# Fitting a nanobody to uroporphyrinogen III synthase

The target is uroporphyrinogen III synthase HEM4, a heme biosynthesis enzyme, here from Alphaproteobacteria. The site spans helical and strand surfaces and adjoining loops.

Target sequence: MNRKGLSLLMTRPLSAAQRFVDLLPSEMCRELPIIYSPLMEIAPLQGLIDLGGIDAVIFTSGEGVRVASAAQPLRLRAYCVGERTASAACEAGWSAQFVGDTADTLVEALLASRPSGKLLHLHGEYTRGAVAERLSEGGVSCSGQAIYRQALCPLSAEAEAALTAQIPLIVPLFSPRTAAHFDSLCPEKAHLSLIAMSDAVAEAMPRLQSRVRHVSKFPTAEAMAELVCDVAAALLRVETKPPED

Starting nanobody: QVKLEESGGGSVQTGGSLRLTCAASGRTYSINTMGWFRQAPGKEREFVSGIDGINDSTGYADSVKGRFTISRDNAKNTVDLQMNSLKPEDTAIYYCAASRPPYLSKSEEKYEYWGQGTQVTVSS

Numbering is sequential along each chain, without an antibody scheme. All structures are modeled, so every effect on binding is a prediction, not a measurement. Each variant changes the baseline, the best design so far. The first baseline has no reliably modeled position on the target.

## Around the CDR2 loop

A variant changing aspartate 52 to threonine and tyrosine 103 to serine binds about as well as the baseline: true or false?

False; it is predicted to bind worse. Neither design settles into a dependable pose, so contacts cannot explain the difference.

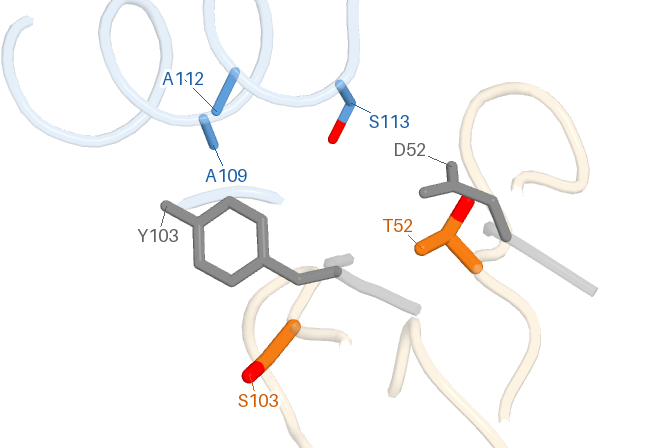
Aspartate 52 to threonine and tyrosine 103 to serine, with target Ala109, Ala112 and Ser113; old side chains are gray, new ones orange and target residues blue. The close-ups each come from a single predicted structure, whose polar contacts are dashed; the discussion ignores those that don't recur across predictions.

What is the call on glycine 53 to phenylalanine: keep, cut or indifferent?

Keep; predicted binding improves, and this becomes the baseline. The nanobody now has a defined pose, yet its new ring only grazes target Arg77 and Gln97. Such light contact explains little, though replacing flexible glycine may steady CDR2.

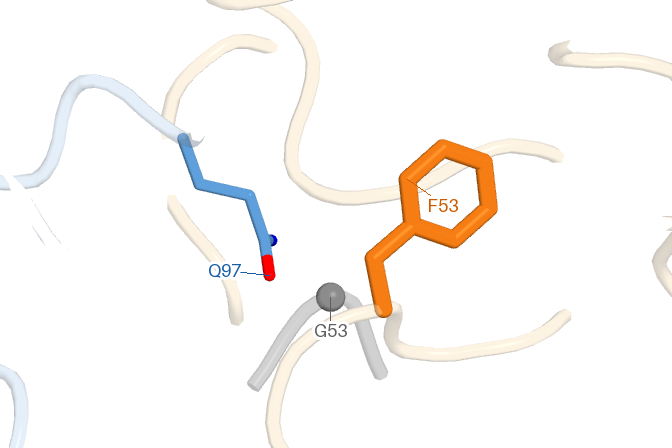
Glycine 53 to phenylalanine, with target Gln97.

Does the nanobody bind better with tyrosine 29 to histidine and isoleucine 54 to valine?

No, it is predicted to bind far worse. In the baseline, CDR1's Tyr29 rests against target Ala86, Ser87, Cys90 and Ala96 and shares a backbone hydrogen bond with target Phe98. CDR2's Ile54 nestles against target Tyr79, Leu110, Ser113 and Pro115 and hydrogen-bonds to Arg77 through backbone. Both replacements are smaller and no reliable pose remains, but either could be responsible.

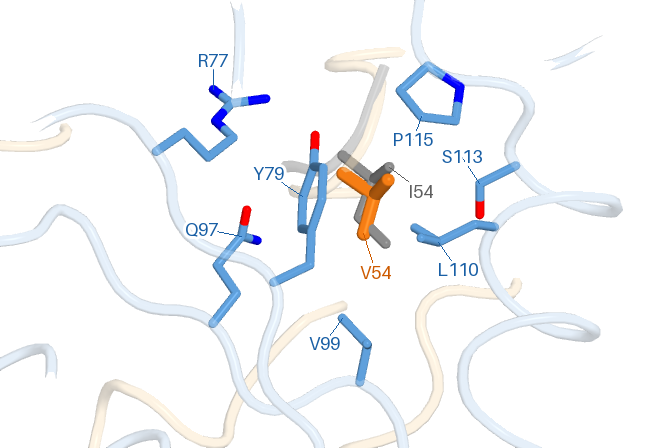
Isoleucine 54 to valine, with target Arg77, Tyr79, Leu110, Ser113 and Pro115.

With asparagine 55 to proline, would the complex be more or less stable?

Much less stable, the model predicts. Asn55 hydrogen-bonds to the backbone of target Ser113, and the variant has no trustworthy pose. Proline cannot donate a hydrogen bond and restricts the loop's shape, either of which could unseat CDR2.

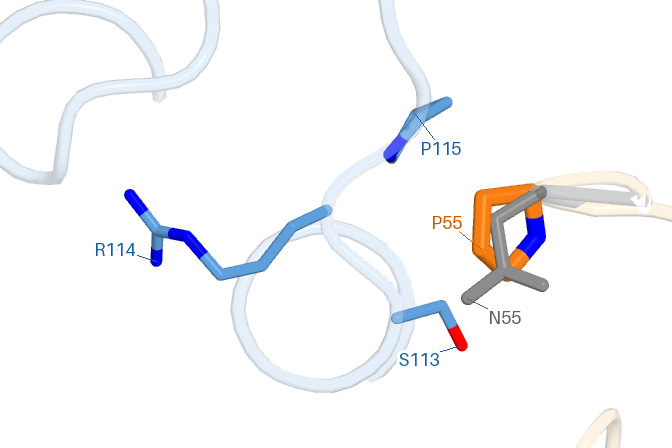
Asparagine 55 to proline, laid onto the baseline pose, with target Ser113, Arg114 and Pro115.

Is the variant with asparagine 55 to tyrosine and aspartate 56 to serine affinity-enhancing, affinity-reducing or neutral?

Strongly affinity-reducing, by prediction. The pose becomes uncertain, taking with it Asn55's bond to target Ser113 and Asp56's salt bridge to target Arg77. Tyrosine may be too bulky and serine lacks the charge, but their effects cannot be separated.

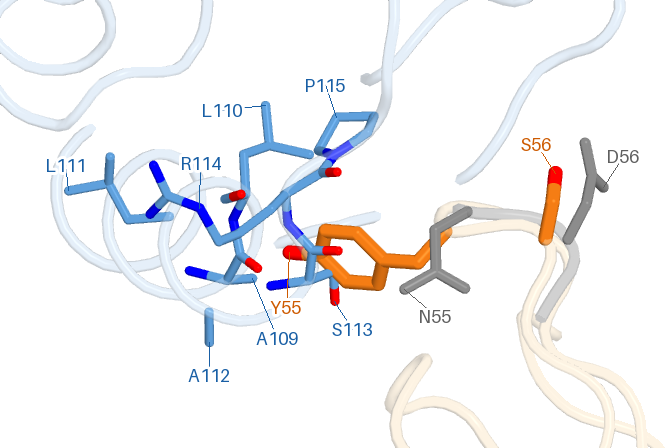
Asparagine 55 to tyrosine and aspartate 56 to serine, laid onto the baseline pose, with target Ala112, Ser113, Arg114 and Pro115.

## CDR3 and the neighboring loops

Changing the nanobody's glutamate 112 to glutamine leaves binding about equal: true or false?

True, the two are predicted to bind about equally. Neither side chain makes lasting contact with the target, which probably explains why this CDR3 charge matters little. The baseline stands.

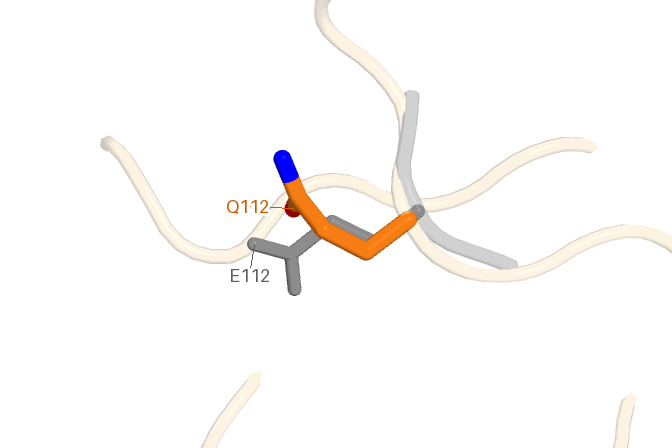
Glutamate 112 to glutamine, with no target residue close enough to draw.

Keep, cut or indifferent: isoleucine 54 to valine with arginine 100 to glutamine?

Indifferent; predicted binding is flat, so neither is carried forward. Val54 loses target Leu110 but retains Tyr79, Ser113, Pro115 and the bond to Arg77, and adds a backbone hydrogen bond with Tyr79. In CDR3, Gln100 trades arginine's salt bridge to target Glu83 for a hydrogen bond to the backbone of Phe98, against which it still rests. Valine is tolerated here, which points suspicion at His29 in the earlier pairing.

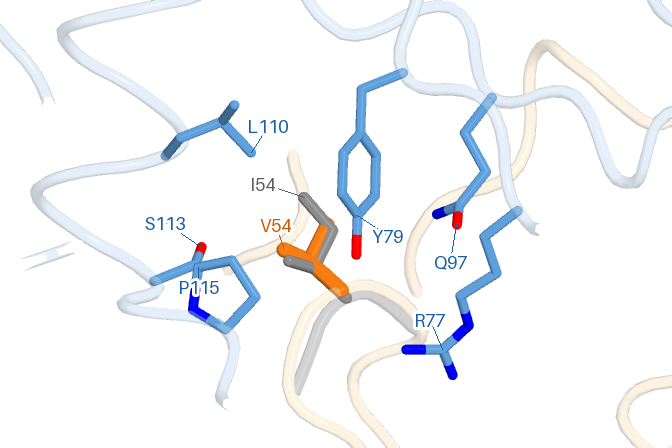
Isoleucine 54 to valine, with target Arg77, Tyr79, Leu110, Ser113 and Pro115.

Does binding improve with tyrosine 29 to histidine and isoleucine 54 to asparagine?

No, it is computed to be far worse. Both residues lose their close fit as the pose becomes unreliable. His29 again accompanies a large drop, although polar asparagine could also suit the largely nonpolar patch around target Tyr79 poorly.

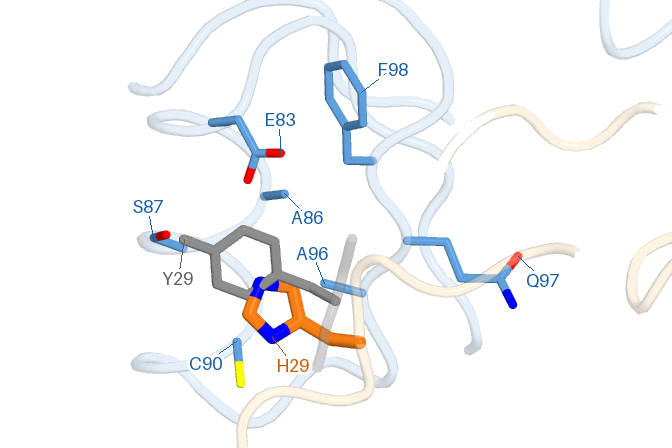
Tyrosine 29 to histidine, with target Ala86, Ser87, Cys90, Ala96 and Phe98.

Would proline 102 to valine and tyrosine 103 to leucine make the complex more or less stable?

Far more stable in the model, and both enter the baseline. Pro102 only brushes target Ser113, whereas Val102 sits against target Ala109. Tyr103 leans on target Ala112, and Leu103 covers Ser113 as well. Branched nonpolar side chains seem to fit this helix's small residues, though neither change can claim the gain alone.

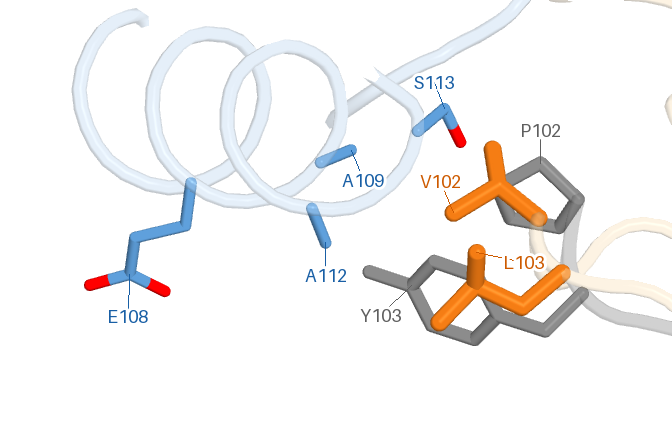
Proline 102 to valine and tyrosine 103 to leucine, with target Ala109, Ala112 and Ser113.

## CDR2 beside the target's strands

How does phenylalanine 53 to leucine with serine 57 to aspartate classify: affinity-enhancing, affinity-reducing or neutral?

It is predicted to be strongly affinity-reducing. Phe53 now has a backbone hydrogen bond with target Arg77, while Leu53 merely skims Arg77 and Gln97. Position 57 holds no stable contact either way. The nanobody also loses contacts from Asp56 to target Arg77, Arg100 to Phe98 and Leu103 to Ser113, suggesting that one or both changes shift its seating.

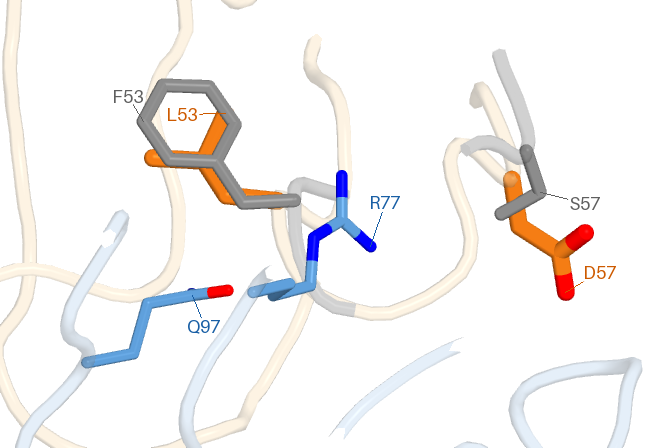
Phenylalanine 53 to leucine and serine 57 to aspartate, with target Arg77 and Gln97.

The isoleucine 54 to phenylalanine variant and the baseline bind about equally: true or false?

False; the variant is expected to bind far worse. Ile54 fits against target Tyr79, Ser113 and Pro115, while phenylalanine leaves no credible pose. Given that valine was tolerated, the ring is probably too large for this space.

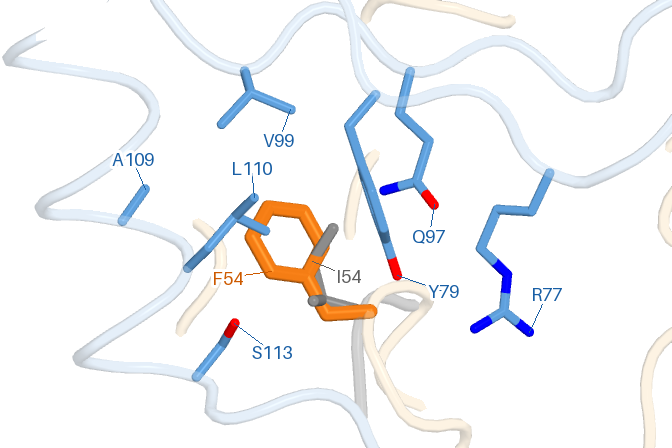
Isoleucine 54 to phenylalanine, with target Tyr79, Val99, Leu110 and Ser113.

## CDR1 and CDR3 along the helices

What is the call on arginine 27 to histidine with leucine 103 to arginine: keep, cut or indifferent?

Cut; predicted binding worsens. His27 gives up arginine's salt bridge to target Glu83, and Arg103 just reaches target Ala112, where leucine covers both Ala112 and Ser113. Elsewhere, the nanobody's Ser30 and Arg100 form polar links to Glu83 and Ile54 gains a backbone bond with target Tyr79, while Arg100 leaves Phe98. These gains apparently fail to offset the losses.

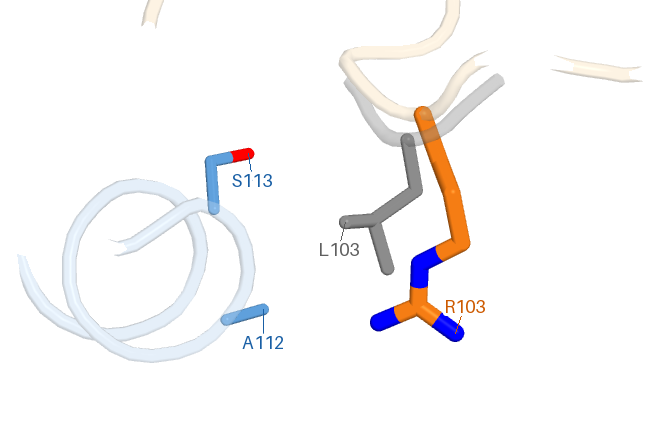
Leucine 103 to arginine, with target Ala112 and Ser113.

Does the nanobody bind better with leucine 103 to glutamate and glutamate 108 to proline?

No, worse in the prediction. Glu103 loses leucine's hold on target Ala112 and Ser113, and the nanobody's position 108 has no persistent contact before or after. A charge plausibly suits this small, uncharged surface poorly, though proline could also disturb CDR3.

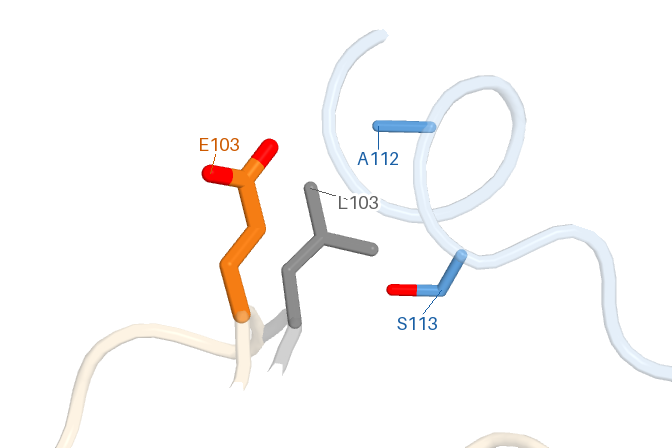
Leucine 103 to glutamate, with target Ala112 and Ser113.

With tyrosine 29 to valine, would the complex be more or less stable?

Far less stable, as modeled. Tyr29 spans target Glu83, Ala86, Ser87, Cys90 and Ala96 and bonds backbone to backbone with Phe98, but valine leaves the nanobody without a dependable pose. This single change isolates the position and, with the histidine variants, suggests that tyrosine's large ring anchors CDR1.

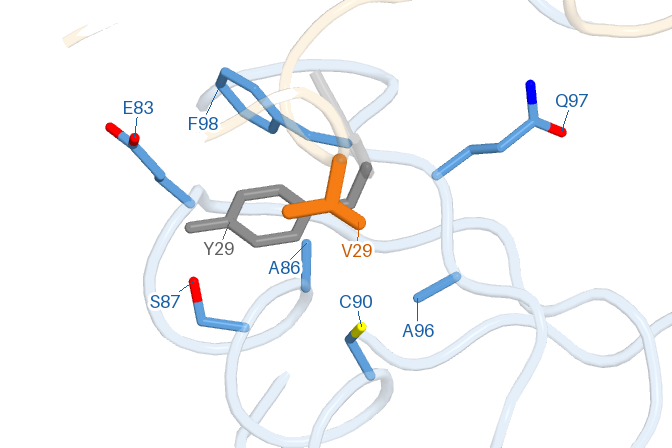
Tyrosine 29 to valine, with target Glu83, Ala86, Ser87, Cys90, Ala96 and Phe98.

Is arginine 27 to lysine with serine 30 to leucine affinity-enhancing, affinity-reducing or neutral?

Affinity-enhancing in the model, and both are kept. Lys27 preserves the salt bridge to target Glu83. Ser30 hardly meets Glu83 and Phe98, whereas Leu30 presses against both, although the nanobody's Arg100 loses its contact with Phe98. The added nonpolar contact is a plausible cause, but leucine is not tested alone.

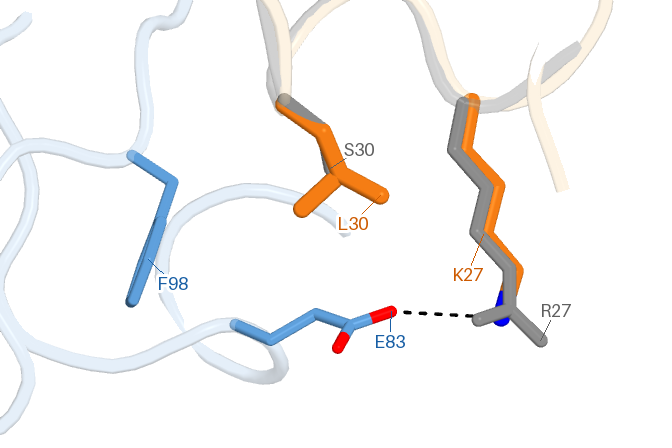
Arginine 27 to lysine and serine 30 to leucine, with target Glu83 and Phe98.

## The whole interface

The best design carries Lys27, Leu30, Phe53, Val102 and Leu103. It is predicted to bind far better than the start, with moderate confidence in its interface.

Final sequence: QVKLEESGGGSVQTGGSLRLTCAASGKTYLINTMGWFRQAPGKEREFVSGIDFINDSTGYADSVKGRFTISRDNAKNTVDLQMNSLKPEDTAIYYCAASRPVLLSKSEEKYEYWGQGTQVTVSS

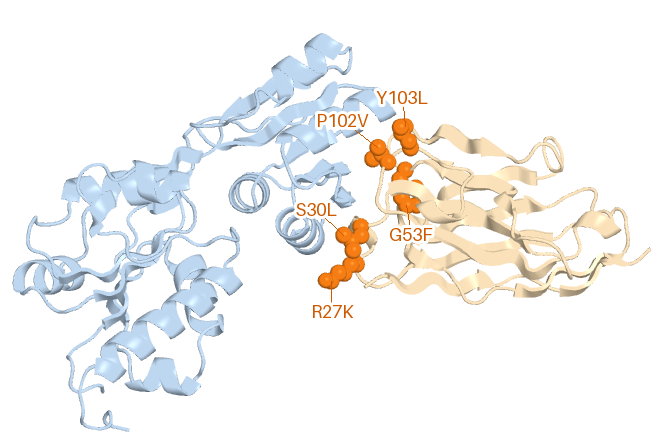
The final complex, with the target pale blue, the nanobody pale orange and side chains that differ from the start as orange spheres.

In CDR1, the predictions favor tyrosine at 29, a positive charge at 27 facing target Glu83, and leucine at 30 against target Phe98. Asn32, never varied, hydrogen-bonds to target Gln97 and the backbone of Phe98.

In CDR2, they favor phenylalanine at 53, a modest branched nonpolar residue at 54, asparagine at 55 for target Ser113 and aspartate at 56 for target Arg77. Framework Arg72 lies near that same positive Arg77, a possible repulsion that remains untested. In CDR3, they favor valine at 102 and leucine at 103 against target Ala109, Ala112 and Ser113.

The clearest things to avoid are a small side chain at 29, a bulky ring at 54 and proline at 55. Charge at 103 also looks unfavorable, though it appears only alongside other changes.